Mutating a minibinder against a Wickerhamomyces assembly factor

The target is NADH dehydrogenase [ubiquinone] 1 alpha subcomplex assembly factor 3 from Wickerhamomyces, possibly a single domain of it: MFTLRSIPSLSRTFHTFKPFHKQNVMESLDVLSGVNPPLNNIQSILPNGFIFSEGISVQDKSCLLIANRILEFKPDYKIINGFIVEFTPNSLGFLKLINPLPDLFIIGLGSKSRLLSETNTRFFNELGIKLEISDSKAGVRNFNLLATERPNQIGGIFLPPNV

The starting design is a 90-residue minibinder: MKLVKKLILDDKIVEADEELLKESFKHFKSLFDIKKLYVIEEDEDTGEIKNFVVKGDNAEIEEIDEPDEENSIELVAELDAEELKEIIKN

In silico complex, binder last:
């Protein structure tokens, strides 16, 4: 059981995570391990998911592609009348914790050409994030093209293609 | 997969901050199926950095020397505790 007698700090500062293992040998070891995650490149599209480079797959779940990483993503959302998608605030709130944010998010909204809700669109825009909305198959292909050119400027959120 | 989260806490992990960290871990575990949440605390006066990990079924907090950078995303944000509570709850 915890108590609430502490005095929290009144200020906050931004910090980048300090680079770990910055050594001459470190660069050689990365090369020797052979496989670096590419820029979240999508190799194959499955009916229920995606196969990324190096055989990493996400099936029956959404994915978040950010900072050259692939994360399984389990948002809560509704598909209104089959064509408007609205994520809950607590499914998108994590974006406030990311710095720097990508300039652009490519969002694939499943099997159909759907729209993102006005509420969600405003949330991204207020964070300074531009949007490209499409079905998930078109979205991942667009992500591959754009993220190759600008790897840390492009993010992706993709619902499974069969949703 | 691991989400690295940077929070600015006071000099100590206090009981209220521990509960918030545990709640945050449970939220991000549900959202991203992560196994660990890394927390970075910096002393505003000295700049000293302490690293912690939240992990396990009981959201156990453990001080560590260095985060495991494999499969992690650095989160760097200036937030107060009320903002974080709002982000993780609905």
């Amino acid at each position: 059981m915890f108590t609430l007698r502490s005095i929290p700090s009144l200020s906050r500062t931004f910090h980048t995570f300090k680079p770990f293992h910055k050594q001459n040998v470190m660069e050689s070891l990365d090369v020797l391990s052979g496989v670096n995650p590419p820029l979240n490149n999508i190799q194959s599209i499955l009916p229920n998911g995606f196969i990324f480079s190096e055989g990493i797959s996400v099936q029956d779940k959404s994915c978040l592609l950010i900072a050259n990483r692939i994360l399984e993503f389990k948002p809560d959302y509704k598909i209104i009348n089959g064509f408007i998608v609205e994520f809950t605030p607590n499914s998108l709130g994590f974006l406030k914790l990311i710095n720097p944010l990508p300039d652009l998010f490519i969002i694939g909204l499943g099997s159909k050409s759907r729209l993102l809700s006005e509420t969600n669109t405003r949330f991204f825009n207020e964070l300074g994030i531009k949007l490209e909305i499409s079905d998930s198959k078109a979205g991942v292909r667009n992500f591959n093209l754009l993220a190759t050119e600008r790897p840390n400027q492009i993010g992706g959120i993709f619902l499974p293609p069969n949703v | 997969m691991k989400l690295v989260k940077k929070l600015i806490l006071d000099d100590k992990i206090v009981e209220a901050d521990e509960e918030l960290l545990k709640e945050s871990f449970k939220h991000f575990k549900s959202l991203f199926d992560i196994k660990k949440l890394y927390v970075i605390e910096e002393d505003e006066d000295t700049g000293e950095i302490k690293n912690f990990v939240v992990k396990g079924d009981n959201a156990e907090i453990e001080e560590i020397d260095e985060p495991d950078e494999e499969n992690s995303i650095e989160l760097v944000a200036e937030l107060d505790a009320e903002e974080l509570k709002e982000i993780i709850k609905n």

The site combines a strand of the target, from Arg69 to Phe73, with a helical stretch from Asn90 to Leu97. The binder's first helix lays Leu31 and Phe32 against target Phe73 and its neighbours, while its fifth strand and second helix gather around target Leu97. All structures and outcomes here are computed predictions, and none comes from an assay. Each step mutates the parent sequence, meaning the best binder so far, and is compared with it.

The first step puts histidine in place of Glu74 and is predicted to boost binding greatly. The glutamate has no lasting contact, and the histidine only grazes target Leu97 and Ile98. However, the pose shifts: binder Leu3 packs against target Ile70, and binder Val4 meets target Arg69 and forms a backbone hydrogen bond with Ile70, though binder Leu75 loses target Ile98. The benefit probably comes from this newly engaged N-terminus. The variant becomes the parent sequence.

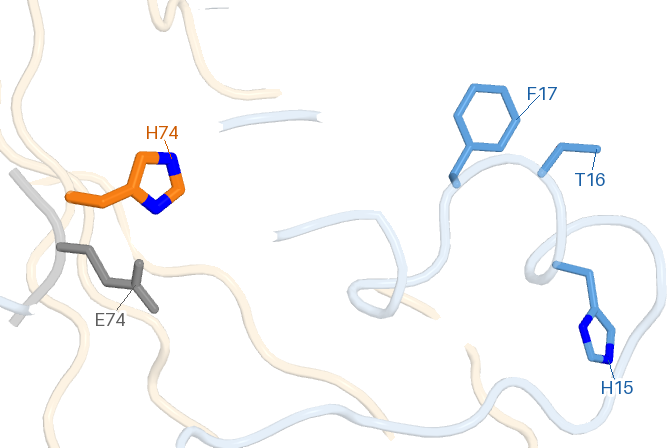
Histidine in place of Glu74 near target His15, Thr16 and Phe17, with the old side chain gray, the new one orange and target residues blue. Throughout, dashed lines are the polar contacts of just the one model drawn; the text counts only contacts that most of the models share.

Leucine in place of Glu44 is predicted to impair binding severely. This loop position loses a faint contact with target Leu10, and the binder docks differently. So small a contact does not explain the result.

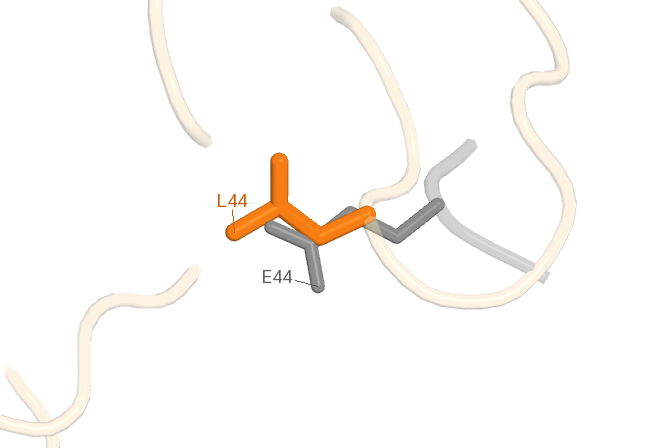
Leucine in place of Glu44, with the old binder overlaid on the new pose and no target residue nearby.

With valine in place of Leu31, the design is far inferior by the score. The backbone hydrogen bond to target Lys74 and the packing on Phe73 survive, but contact with target Ser91 goes and the pose changes. Valine, shorter and branched close to the backbone, may be unable to span both partners.

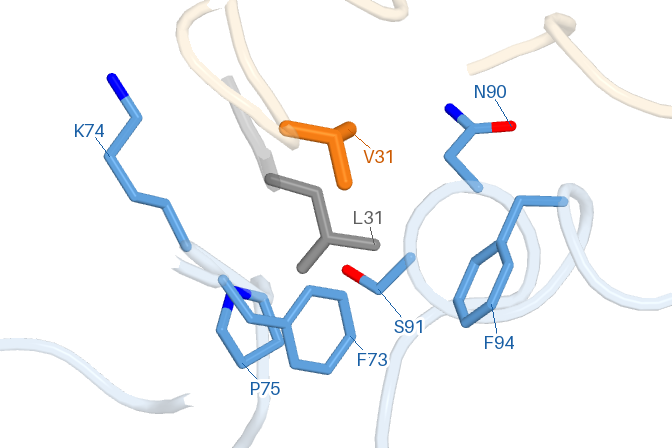
Valine in place of Leu31, with target Phe73, Lys74 and Ser91.

Isoleucine in place of Val76 leaves predicted binding about level, and the parent sequence stays. Despite a shift in pose, both residues hydrogen-bond to target Leu97 through the backbone, which an extra side-chain carbon need not disturb.

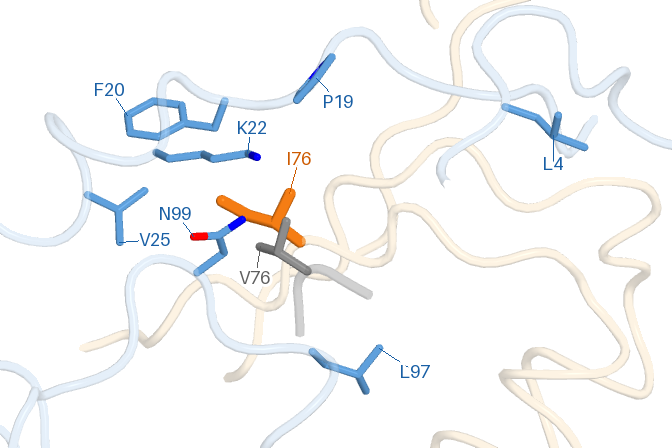
Isoleucine in place of Val76, with target Leu97 and Asn99.

The next step combines glutamate in place of Asp10, methionine in place of Gly47, tyrosine in place of Glu48 and glutamine in place of Ile88. It is predicted to destabilize the complex strongly. None of the old residues holds the target, and of the new ones only Gln88 brushes it, at Asn90. The pose changes for reasons the contacts do not reveal.

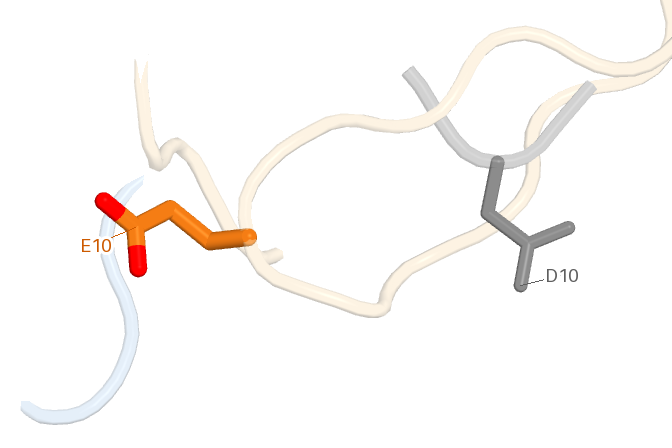
Glutamate in place of Asp10, with the old binder overlaid on the new pose and no target residue in range.

Valine in place of Lys2, alanine in place of Gly47, asparagine in place of Leu75 and isoleucine in place of Leu79 are together predicted to diminish binding sharply. In a different pose, position 2 trades a salt bridge with target Glu54 for packing on Leu71. Position 75 leaves target Leu97 for a backbone hydrogen bond to Gln23, while Ile79 stays on Leu97 and Ala47 touches nothing. Losing the salt bridge or the nonpolar side chain at 75 could each matter.

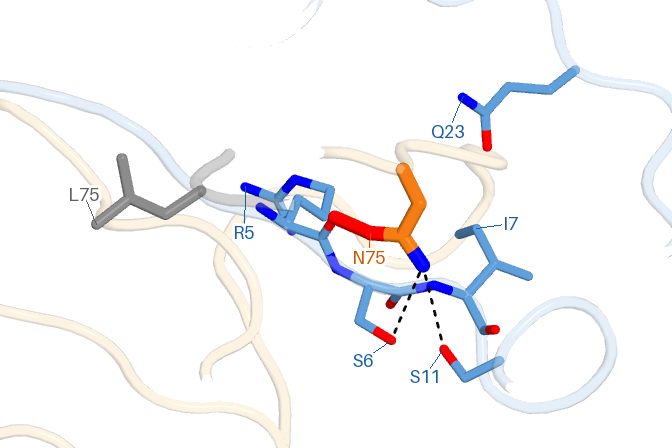
Asparagine in place of Leu75 near target Gln23, with the old binder overlaid on the new pose.

Glutamate in place of Asp80 proves far inferior by the score. The charge is the same and neither residue makes steady contact with the target, so the contacts explain neither the loss nor the altered pose.

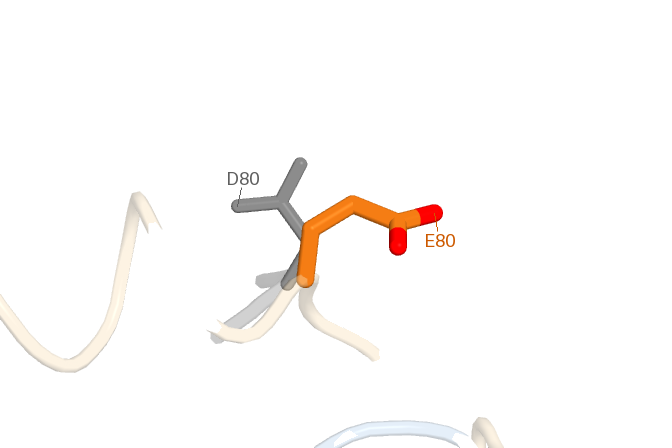
Glutamate in place of Asp80, with the old binder overlaid on the new pose and no target residue nearby.

Another step brings isoleucine in place of Val4, aspartate in place of Glu42, methionine in place of Glu48 and methionine in place of Ser72, and is predicted to impair binding. Ile4 keeps its backbone bond to target Ile70 but no longer packs on it, and position 42 loses a slight touch on target Pro8. Met72 retains the backbone bond to target Arg69, and Met48 makes no contact. A poorer N-terminal fit is one possible cause.

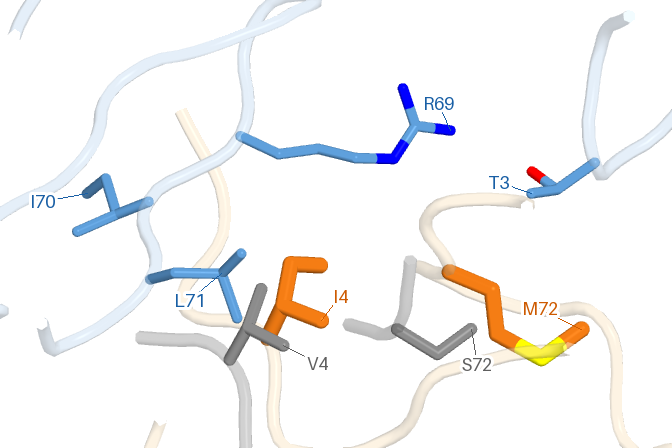
Isoleucine in place of Val4 and methionine in place of Ser72, with target Arg69, Ile70 and Leu71.

Aspartate in place of Glu48 makes little difference to the score and is not kept. The pose shifts, but neither acid has a lasting partner on the target.

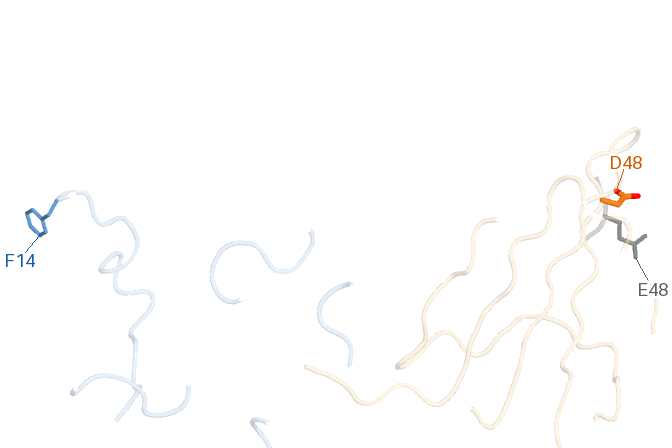
Aspartate in place of Glu48, with target Phe14.

Glutamate in place of Leu31 leaves the complex about as stable in the prediction. Unlike valine, it keeps both target Phe73 and Ser91, along with the backbone bond to Lys74, and binder Met1 gains target Ile56. Its two methylene groups may substitute for leucine's, suggesting that reach matters here more than a nonpolar tip. The parent sequence retains leucine.

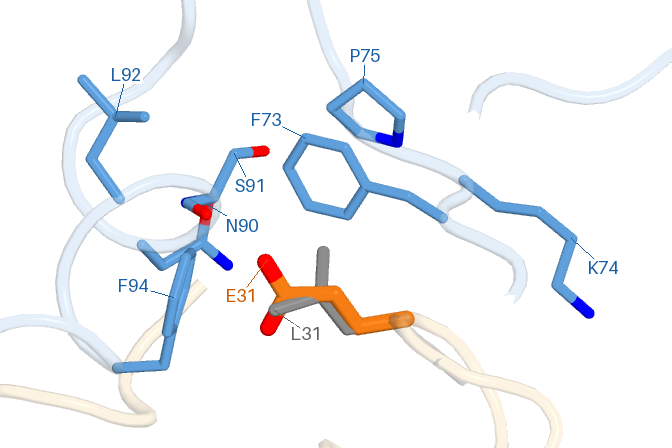
Glutamate in place of Leu31, with target Phe73, Lys74 and Ser91.

Predicted binding is essentially unchanged with isoleucine in place of Leu79, which is not adopted. Both isomers pack on target Leu97, so this contact seems to tolerate either shape.

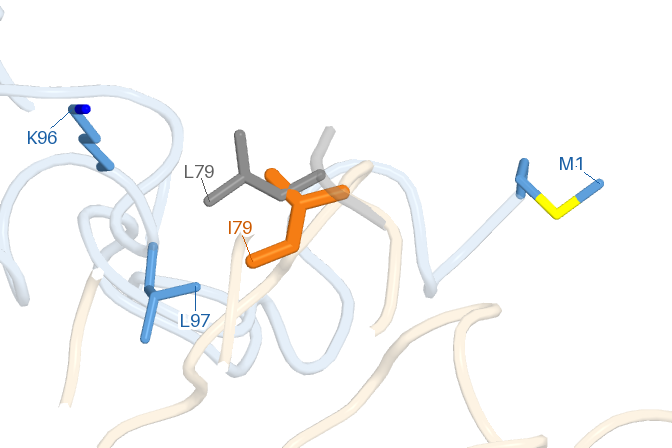
Isoleucine in place of Leu79, with target Lys96 and Leu97.

Asparagine in place of Val4, lysine in place of Leu31, serine in place of Asn71 and isoleucine in place of Glu78 are jointly predicted to destabilize the complex severely. No reliable pose emerges, so the new contacts cannot be read. In the parent sequence, positions 71 and 78 merely skim the target, whereas 4 and 31 pack against it, making them likelier suspects. Lysine has the reach, but might be repelled by target Lys74.

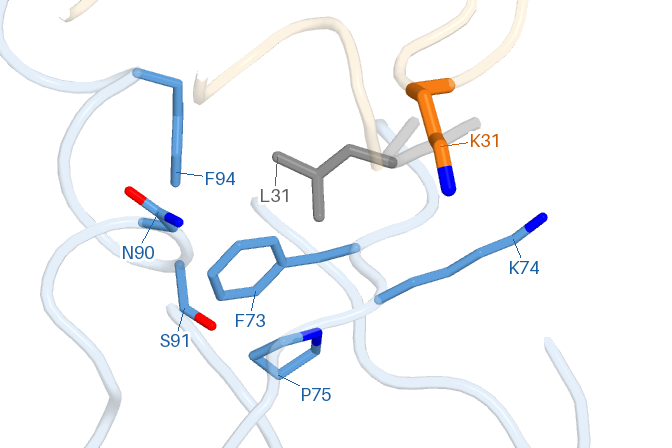
Lysine in place of Leu31, with target Phe73, Lys74 and Ser91.

Leucine in place of Ile73, isoleucine in place of Leu75, isoleucine in place of Val76 and methionine in place of Leu79 are together predicted to improve binding. Leu73 keeps target Leu71 while releasing Arg69. Ile75 and Met79 still pack on target Leu97, and Ile76 preserves the backbone bond to it. The strand stays nonpolar at these positions and may fit more snugly in the shifted pose, but no single mutation can be credited, and Ile76 alone is neutral. All four enter the parent sequence.

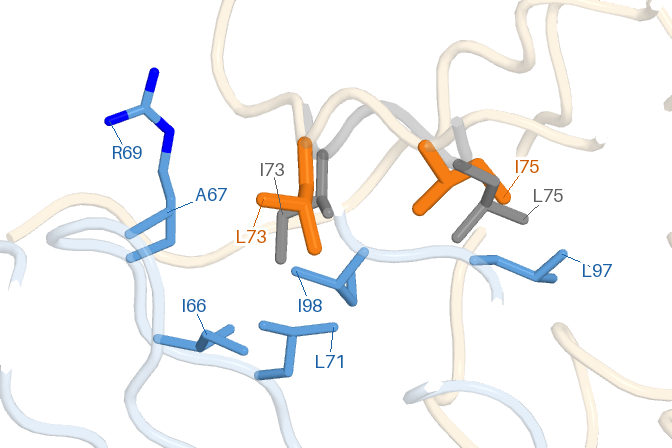
Leucine in place of Ile73 and isoleucine in place of Leu75, with target Arg69, Leu71, Leu97 and Ile98.

A step with leucine in place of Phe32, glutamine in place of Glu44, serine in place of Ala77 and arginine in place of Asn90 is far inferior by the score. Phe32 packs among target Leu64, Leu71, Phe73 and Phe94, whereas leucine reaches only Phe73. Arg90 loses the hydrogen bond to the target's own Asn90, and contacts at 44 and 77 are unchanged. Backbone bonds to target Arg69, Ile70 and Leu97 also vanish. An underfilled hydrophobic pocket is a plausible cause, though untested alone.

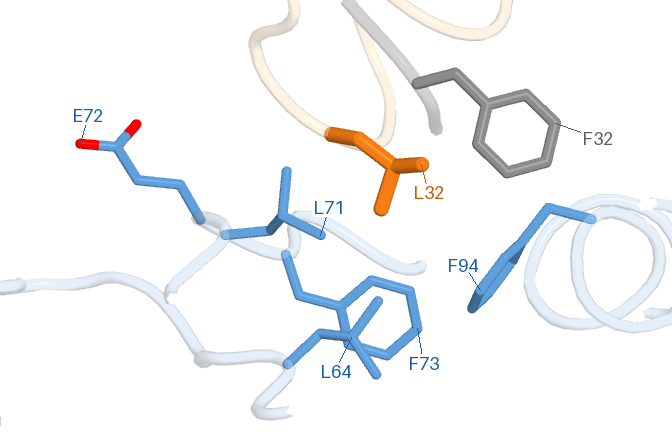
Leucine in place of Phe32, with target Leu64, Leu71, Phe73 and Phe94.

Aspartate in place of Glu69 is predicted to diminish binding greatly. The glutamate forms a salt bridge with target Arg12, which aspartate, one carbon shorter, apparently cannot reach. As the pose shifts, binder Met1 also loses target Asn68, and binder Lys2 its backbone bond to target Ile70.

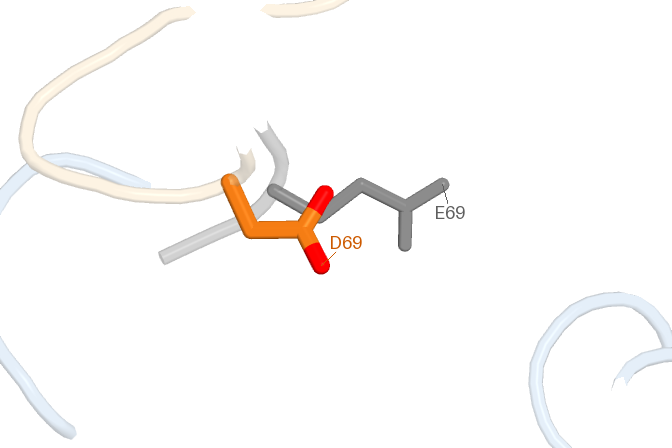
Aspartate in place of Glu69, with the old binder overlaid on the new pose and no target residue in range.

Aspartate in place of Lys2, valine in place of Leu3, asparagine in place of Glu42 and isoleucine in place of Leu84 are predicted to impair binding heavily. Position 2 loses its backbone bond to target Ile70, and position 3 gives up target Ile56 and Ile70 for a graze on Leu71. Ile84 only brushes target Leu97, and position 42 stays out of contact. Binder Leu31 gains target Phe94, but backbone bonds to target Leu97 and Asn90 break, so the grip seems to loosen in several places.

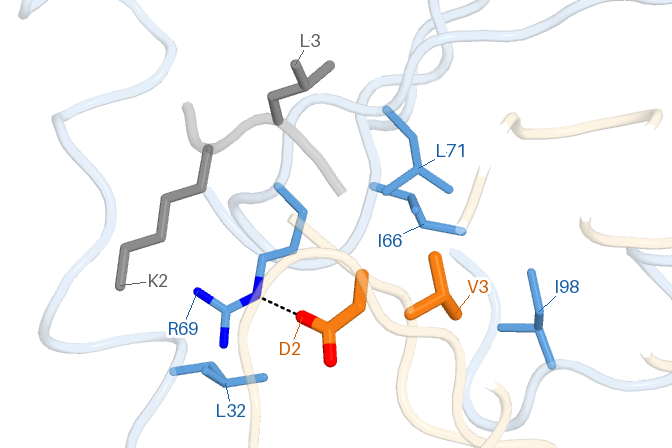
Valine in place of Leu3 and aspartate in place of Lys2, near target Arg69 and Leu71, with the old binder overlaid on the new pose.

Serine in place of Asp33 is predicted to destabilize the complex markedly. Aspartate lies near the like charge of target Glu72 but forms a salt bridge with target Lys61. Serine, in a different pose, hydrogen-bonds to target Glu72 and Lys74 instead. The salt bridge appears to be worth more than these bonds and the relief of repulsion.

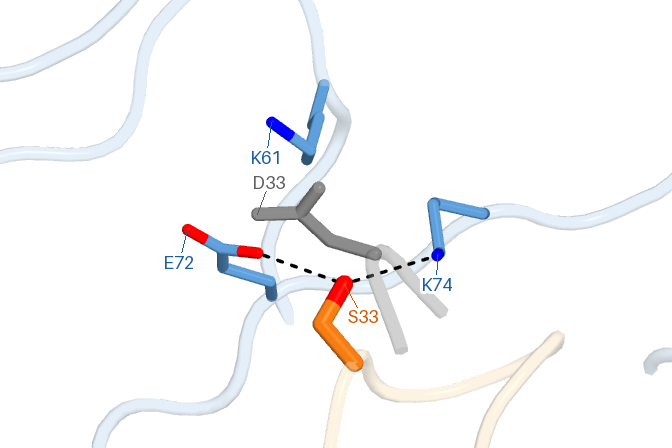
Serine in place of Asp33, with target Lys61, Glu72 and Lys74.

Lysine in place of Leu84 is far inferior by the score and yields no trustworthy pose. The leucine packs on target Leu97 from the second helix, and a charged side chain probably suits that nonpolar cluster poorly.

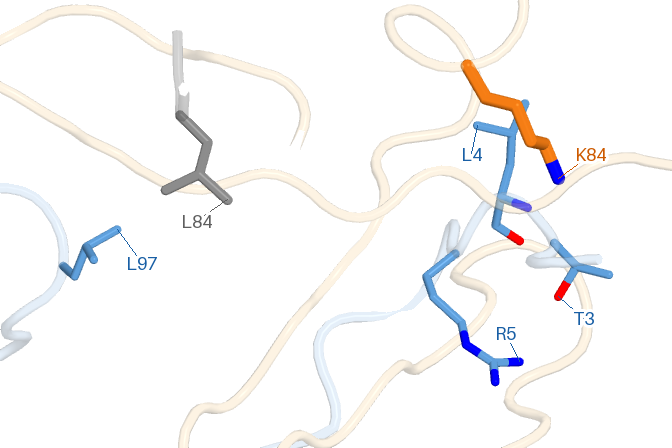
Lysine in place of Leu84, near target Leu97, with the variant overlaid on the earlier design's pose.

The best design overall carries Leu73, His74, Ile75, Ile76 and Met79. It is far superior to the start by the score, and its interface is predicted with confidence: MKLVKKLILDDKIVEADEELLKESFKHFKSLFDIKKLYVIEEDEDTGEIKNFVVKGDNAEIEEIDEPDEENSLHIIAEMDAEELKEIIKN

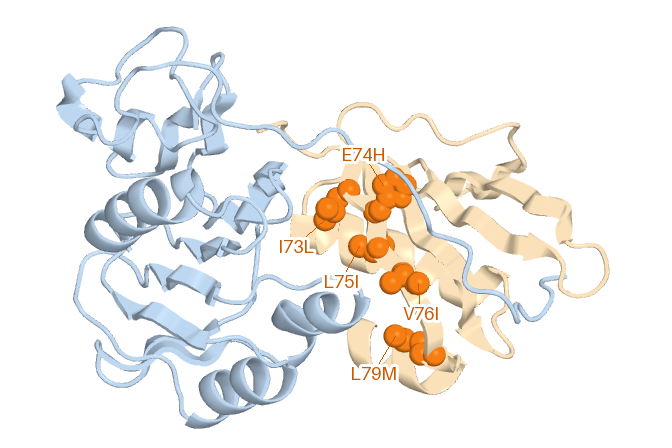
The final complex, with the target pale blue, the binder pale orange and the mutated side chains as orange spheres.

The predictions favor a binder that covers two hydrophobic patches. Target Leu64, Leu71, Phe73 and Phe94 hold the aromatic ring of binder Phe32, beside a residue at 31, leucine or glutamate, that spans target Phe73 and Ser91. Target Leu97 is surrounded by nonpolar side chains at binder positions 28, 75, 79, 84 and 87. Histidine is favored over glutamate at 74, with binder residues 1 to 4 lying along target Ile70. Backbone hydrogen bonds to target Arg69, Ile70, Lys74 and Leu97 secure the arrangement, as do salt bridges from binder Asp33 to target Lys61 and binder Glu69 to target Arg12. The predictions argue against valine at 31, lysine at 84 and shortening or neutralizing the bridging acids. Even positions with little or no contact, such as 44 and 80, are not safe to change unchecked.